The target is peptidyl-prolyl cis-trans isomerase FKBP1B.

Target sequence: MGVEIETISPGDGRTFPKKGQICVVHYTGMLQNGKKFDSSRDRNKPFKFRIGKQEVIKGFEEGAAQMSLGQRAKLTCTPDVAYGATGHPGVIPPNATLIFDVELLNLE

Starting minibinder: NEENFSQEDARNQVFAYMRLVHRYEDRLDDPEGRRKFLRYRREKRKFRRMLRERFGEEAAAEQEAEDEAEDQ

Folding the sequences together gives this model.
């Protein structure tokens, strides 16, 4: 497991995402130096993805799968579960550890 | 090593462009915002197609069908 999870606010502790469900989240993504590279909260618009379908980076998906409904958590994603050596030029440097503040708002 | 673009790289690029589409999809009344939205949506679909065609991911086929329906 390349993702570390630190709870900011607890969820219900029993309703977890199942493969194929749509996760509705707010997130803020930061580099390890604290630089924010994206946030759905800044747009006041939740982000949706289907879990278990490899739509998001591995660490984000593995982290979200361990969150219960309503939980807010800090996900620390080492490069092997983030963008690896490739990165995303201009945004995510090579071999970057990423930090995501994620809140699981709903499952659909 | 001349093409180090893995299946995981393509997956990661889909996520990158999904976030950019999400950022610009409400900015369509601005010509620059619309151009960025269309560009980033195209990039997302390109990498999603790559996942199916080059790497054989079945989930990508379902997502491509959803992408095509959006064009209706």
């Amino acid at each position: 497991m390349g993702v570390e999870i630190e709870t900011i606010s607890p969820g219900d502790g029993r309703t977890f995402p199942k493969k194929g469900q749509i996760c509705v989240v707010h997130y803020t993504g930061m580099l390890q130096n604290g630089k924010k590279f994206d946030s759905s909260r800044d747009r006041n618009k939740p982000f949706k993805f289907r879990i278990g379908k490899q739509e998001v980076i591995k660490g984000f998906e593995e982290g979200a799968a361990q969150m219960s409904l309503g939980q807010r958590a800090k996900l620390t994603c080492t490069p092997d579960v983030a963008y690896g050596a490739t990165g995303h030029p201009g945004v995510i440097p090579p071999n970057a550890t990423l930090i995501f503040d994620v809140e699981l708002l709903n499952l659909e | 090593n001349e093409e180090n673009f893995s299946q995981e790289d393509a997956r990661n690029q889909v996520f990158a462009y999904m976030r950019l589409v999400h950022r610009y999809e409400d900015r369509l009344d601005d010509p620059e915002g619309r151009r960025k939205f269309l560009r980033y949506r195209r990039e997302k679909r390109k990498f999603r197609r790559m996942l199916r065609e080059r790497f054989g991911e079945e989930a990508a086929a379902e997502q491509e069908a959803e992408d095509e329906a959006e064009d209706q």

All structures and binding changes here are computed predictions, not measurements.

How does predicted affinity change with the binder swap N1D?

Prediction: It falls. N1 sits in the binder's opening loop with no lasting hold on the target, and with a negatively charged aspartate there, the complex cannot be modelled reliably. The contacts don't explain the drop. The starting design remains the parent, the best design so far.

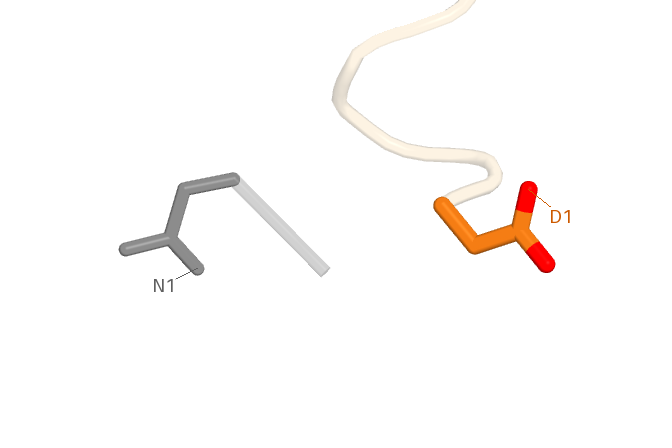
N1D overlaid on the parent's pose, with the old side chain gray and the new one orange; target residues, blue in close-ups, are too distant to appear. The close-ups each come from a single predicted structure, whose polar contacts are dashed; the text goes by what most predictions agree on, which may be fewer bonds.

Is it true that the R19M mutant binds more poorly than the parent?

Prediction: No, computed binding is comparable, so the parent stays. In helix 1, binder R19 rests against target Y27 and F37, forms a salt bridge with D38 and hydrogen-bonds to Y83. Methionine keeps the contacts with Y27 and F37 but gives up both polar links. Meanwhile, the backbone of binder N12 gains a hydrogen bond to target Y83, and binder F15 reaches target F100. The gains may roughly offset the losses.

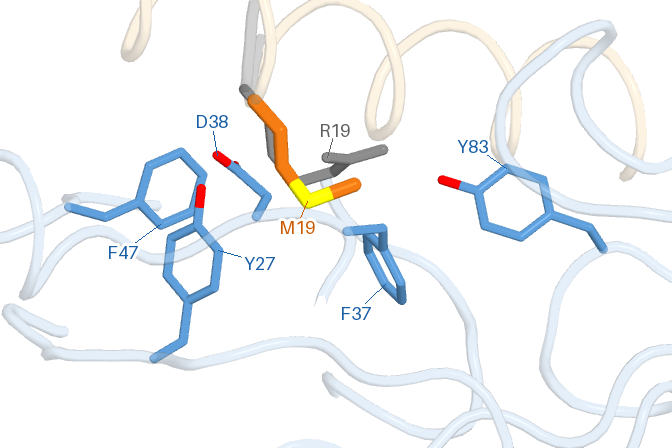
R19M with target Y27, F37, D38, F47 and Y83.

Does M18K strengthen, weaken or preserve binding?

Prediction: It weakens binding, by this estimate. Binder M18, in helix 1, lies against target F47 and E55. Lysine could in principle pair with the glutamate, but the mutant has no dependable docked structure. A charged group may be a poor substitute for methionine's greasy chain beside the F47 ring.

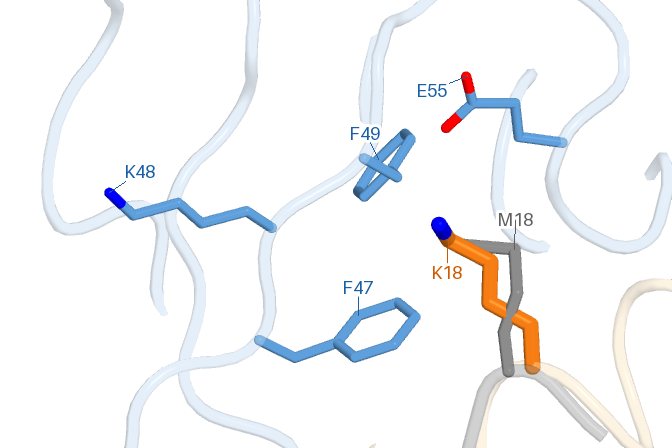
M18K with target F47, K48, F49 and E55.

Does the R19M+F37Y+A59Y+E66A mutant hold the target more tightly?

Prediction: Seemingly yes, its modelled grip tightens, and it becomes the parent. M19 behaves as it did alone. In helix 3, binder A59 touched only target K53, while the larger tyrosine spans K53 and Q54. The binder's own position 37, in helix 2, makes no stable contact either way, and E66A removes a glancing touch on target R50.

Since R19M alone was neutral, the extra surface covered by Y59 is a plausible source of the gain, but this mutant cannot assign the credit.

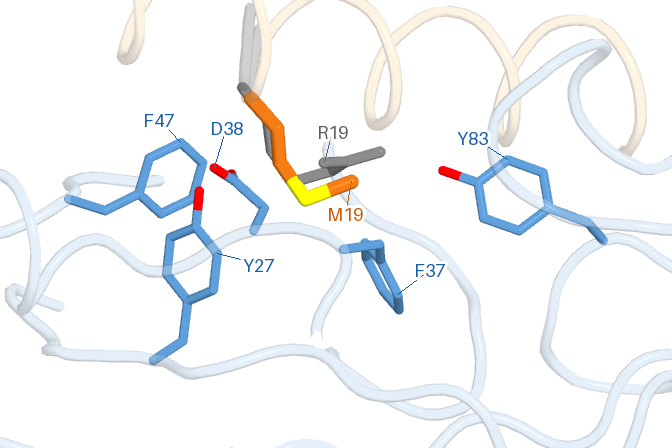
R19M, one of the four swaps, with target Y27, F37, D38 and Y83.

Is the M18V mutant predicted to bind more strongly?

Prediction: No, it is expected to bind far more weakly, and its placement on the target is uncertain. Valine is hydrophobic like methionine, but it is short, branched near the backbone and less at home in a helix. Together with M18K, this suggests that the spot beside target F47 and E55 needs both reach and nonpolar character.

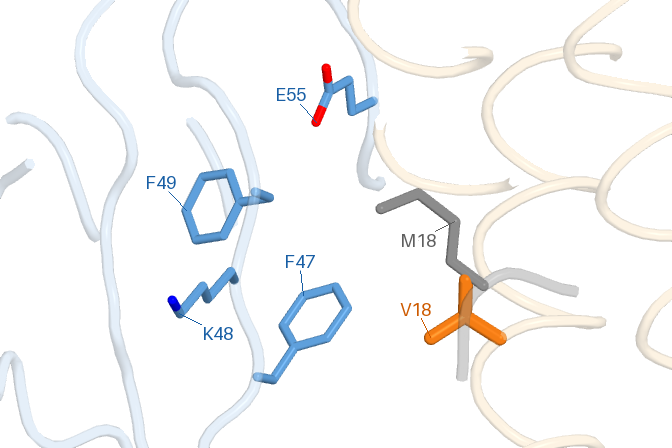
M18V with target F47, K48, F49 and E55.

What happens to predicted affinity with R11F+H22D+R48H+Y59H?

Prediction: It falls sharply, and no trustworthy complex emerges. In the parent, binder R11 lies along target Q54 and K58, hydrogen-bonds to the V56 backbone and pairs with E61. Binder H22 nestles among target S40, R43, K45 and F47, bonding to R43 and the backbones of K45 and P46. Binder R48 only grazes target E55, while Y59 covers target K53 and Q54.

Phenylalanine cannot supply arginine's polar links, and aspartate lacks histidine's ring. The two helix 1 swaps are therefore natural suspects, though neither is tested alone here.

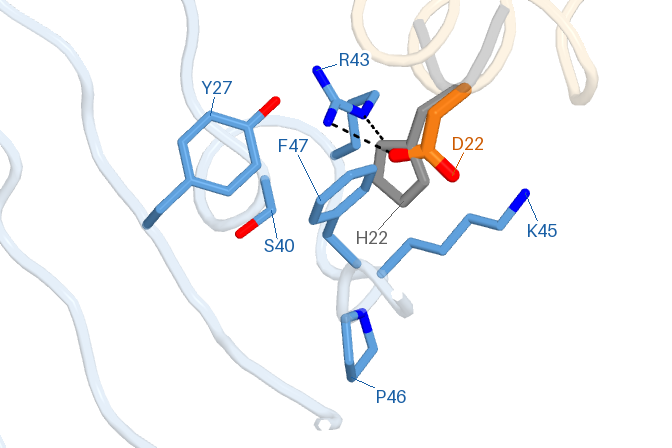
H22D with target S40, R43, K45, P46 and F47.

Would a colleague be right to expect Q63L to bind more poorly than the parent?

Prediction: Yes, modelled binding is weaker. Binder Q63, in helix 3, leans on target E55 and hydrogen-bonds to both that residue and the K53 backbone. Leucine's side chain can make neither bond and meets target K19 instead. Farther off, binder D9 loses its hydrogen bond to target T86. A purely greasy residue seems ill suited to this polar patch.

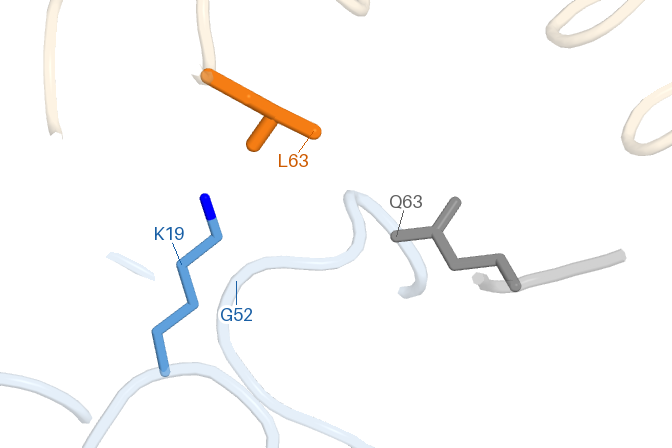
Q63L with target K19 and G52, the parent binder overlaid on the new pose.

What is the best estimate for A10V: stronger, weaker or unchanged binding?

Prediction: Stronger, by this estimate, and V10 joins the parent. Neither alanine nor valine at this helix 1 position keeps contact with the target. Elsewhere, binder F5 settles against target T86, while binder F15 loses touch with target F100. The added bulk may help position the loop that carries F5, but any such benefit is indirect.

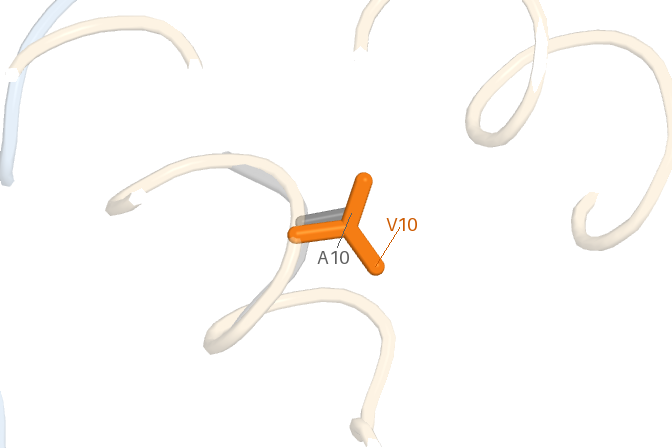
A10V, with no target residue near enough to draw.

Does K44R give the binder a firmer hold?

Prediction: Seemingly not; its computed grip stays similar, and the swap is not kept. This helix 2 position stays positively charged and out of steady contact. Other contacts shuffle. Binder R11 trades its touch on target K58 for a bond to the Q54 backbone, binder Y59 moves its hydrogen bond from target Q54 to E55 and reaches R50, and binder Q63 stops leaning on target E55. These changes appear to even out.

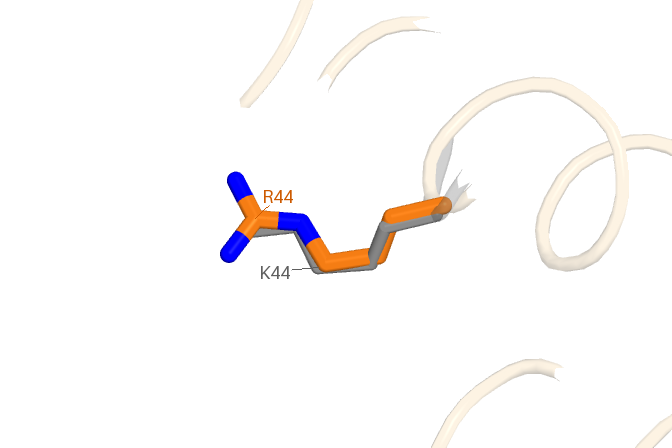
K44R, with no target residue within drawing range.

Is stronger binding expected from E57S?

Prediction: Yes, it is predicted to bind more strongly, and it becomes the parent. Binder position 57 lies in the loop before helix 3, and neither side chain engages the target steadily. The contact changes are in helix 3 itself: binder Y59 now touches and hydrogen-bonds to target K19, giving up its bond to Q54, and binder E62 forms a salt bridge with target K53. Binder Q63 lets go of target E55. A small, uncharged loop residue may allow the helix to sit more favorably.

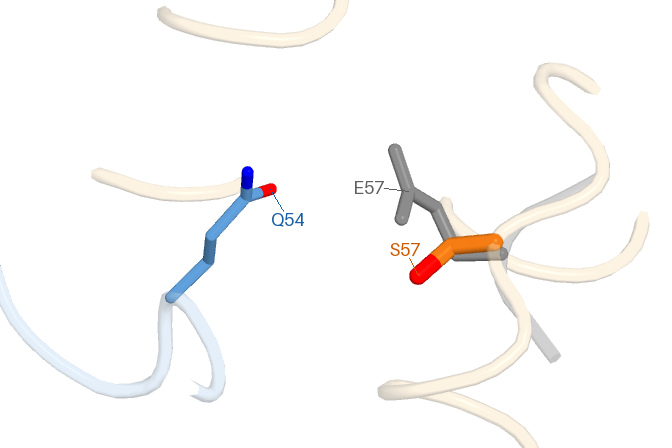
E57S with target Q54.

Which way does predicted affinity move with M18K+Y37F+Y59A+A66E?

Prediction: It falls. Binder K18 does form a salt bridge with target E55 here, and it lies against F47 and F49. But Y59A gives up target K19 and Q54, keeping only K53, while binder positions 37 and 66 stay out of contact. Binder R23 also loses its links to target D38 and the target's F37 backbone, and the backbone of binder N12 releases target Y83.

The new salt bridge apparently cannot pay for all this. The drop agrees with M18K alone, although the three reversions may contribute.

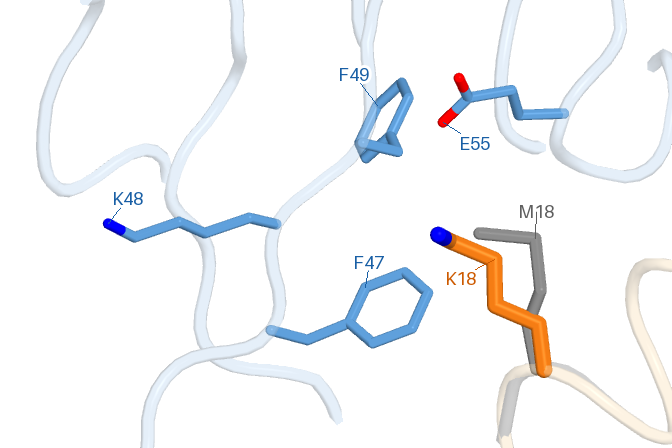
M18K, one of the four swaps, with target F47, K48, F49 and E55.

Is it fair to suspect that E8V+N12D+F15V+Y17H binds more poorly than the parent?

Prediction: Yes, computed binding is far weaker, and the binder has no well-defined position. All four swaps are in helix 1. In the parent, F15 fills a hydrophobic pocket formed by target F47, V56, I57 and F60. Binder N12 sits against target I57 and Y83 and bonds to the A82 backbone. Binder Y17 meets target H88, and binder E8 just brushes target K58 and D80.

Valine probably underfills the pocket, and aspartate puts a charge beside it while removing a hydrogen-bond donor. The individual costs cannot be separated.

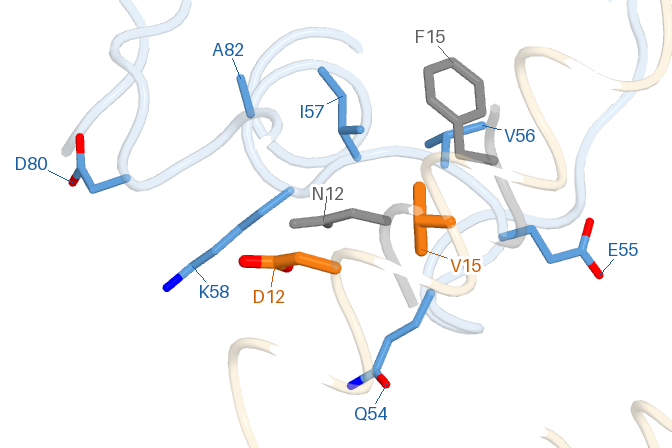
F15V and N12D with target V56, I57, K58, D80 and A82.

Does M18K+M19P+H22N+R27Q strengthen binding, weaken it or leave it intact?

Prediction: It weakens binding greatly, by this estimate, and leaves no convincing docked arrangement. Three swaps hit the binding face of helix 1, where M18 meets target F47 and E55, M19 meets target Y27 and F37, and H22 fits beside target R43 and K45. Binder R27 is a loop residue with no regular partner. Proline lacks the backbone NH a helix relies on and may distort this stretch, but M18K is already unfavorable alone, and H22N removes a well-packed ring.

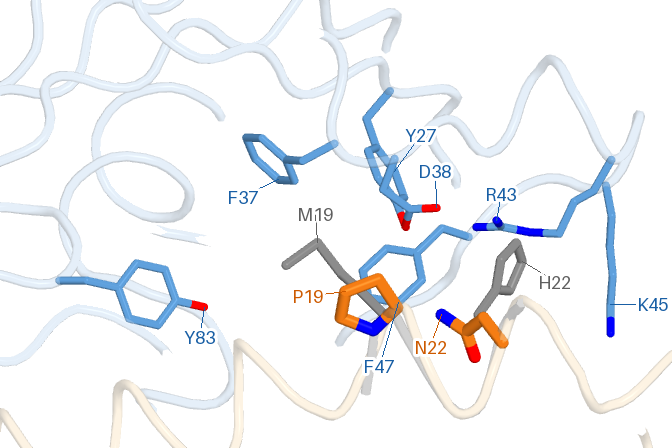
H22N and M19P overlaid on the parent's pose, with target Y27, F37, R43, K45 and F47.

Does the H22S mutant cling to the target more tightly?

Prediction: Seemingly not; its modelled grip loosens a great deal. Serine still hydrogen-bonds to target R43 and touches F47. However, it loses histidine's packing against target S40, R43 and K45, along with the bonds to the K45 and P46 backbones. Binder Q63 regains contact with target E55, without rescuing the result. This site appears to need a side chain that both fills the space and reaches the target's backbone.

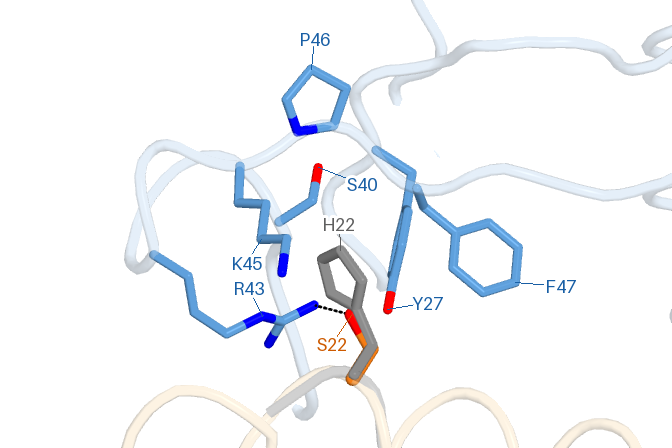
H22S with target S40, R43, K45, P46 and F47.

Is F15L predicted to bind more strongly than the parent?

Prediction: No, it is predicted to bind much more weakly. Leucine keeps target V56 and I57 and picks up E55, but it no longer meets the rings of F47 and F60. Binder R11 also loses its links to target V56, K58 and E61, while binder M19 adds a contact with target D38. Being hydrophobic seems insufficient here, as the pocket probably wants phenylalanine's size and flat aromatic face.

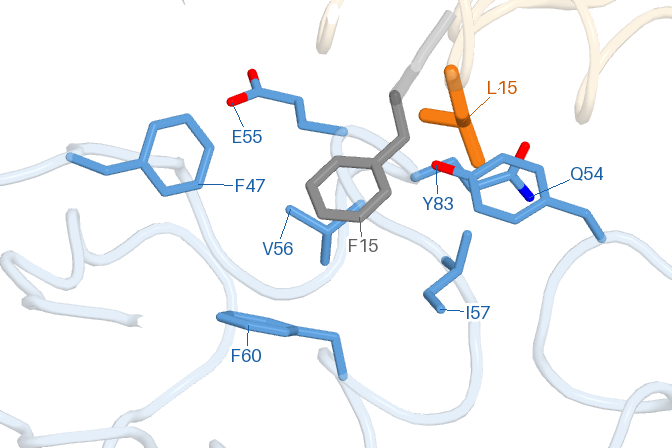
F15L with target F47, E55, V56, I57 and F60.

How does predicted affinity respond to Q63K?

Prediction: It falls, and the parent stays. Binder Q63 gives up its hydrogen bond to the target's K53 backbone, and the lysine forms a salt bridge with target E55. Binder Y59 gains contacts with target R50 and E55. Binder R11 gains a bond to target Q54 but again loses V56, K58 and E61. Both Q63L and Q63K forfeit the K53 backbone bond and disturb helix 1 contacts, which hints that glutamine helps seat the whole binder.

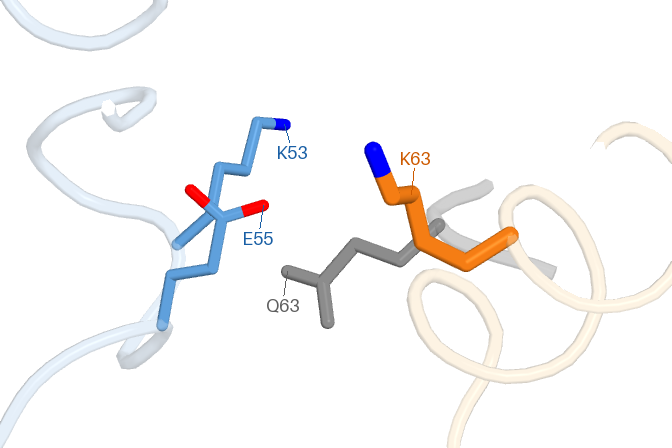
Q63K with target K53 and E55.

The best design overall is A10V+R19M+F37Y+E57S+A59Y+E66A. It is predicted to bind far better than the start, and its interface is modelled with confidence.

Final sequence: NEENFSQEDVRNQVFAYMMLVHRYEDRLDDPEGRRKYLRYRREKRKFRRMLRERFGSEYAAEQEAADEAEDQ

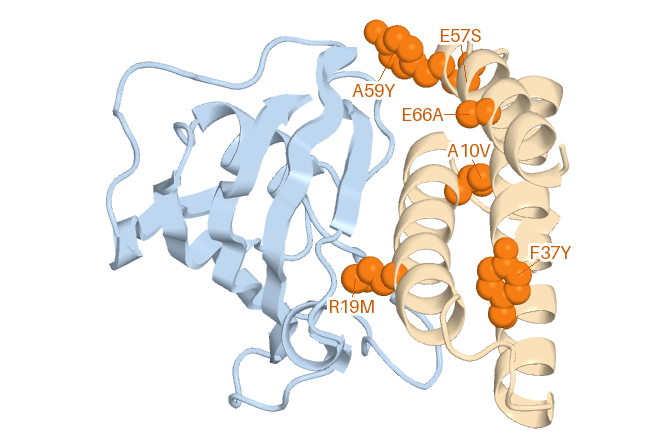
The final complex, with the target pale blue, the binder pale orange and the side chains that differ from the start as orange spheres.

The predictions favor a binder whose first helix carries the interface. It needs an aromatic F15 in the pocket of target F47, V56, I57 and F60, a long nonpolar M18 beside target F47, and an H22 ring that both packs and hydrogen-bonds around target R43, K45 and P46. Binder position 19 accepts methionine or arginine against target Y27 and F37. Polar links surround this core, including binder R11 to target E61, binder N12 to target A82 and Y83, and binder R23 to target D38, though none of those three positions is swapped alone.

In helix 3, the predictions favor a neutral, hydrogen-bonding Q63 at the target's K53 backbone and, less certainly, a broad Y59 across target K19, K53 and Q54. Binder V10 and S57 appear to help indirectly. The swaps to avoid are smaller side chains at 15 or 22, valine or lysine at 18, leucine or lysine at 63, aspartate at 1 and probably proline within helix 1. Even when lysine at 18 or 63 gains a salt bridge with target E55, the mutant is predicted to bind more weakly.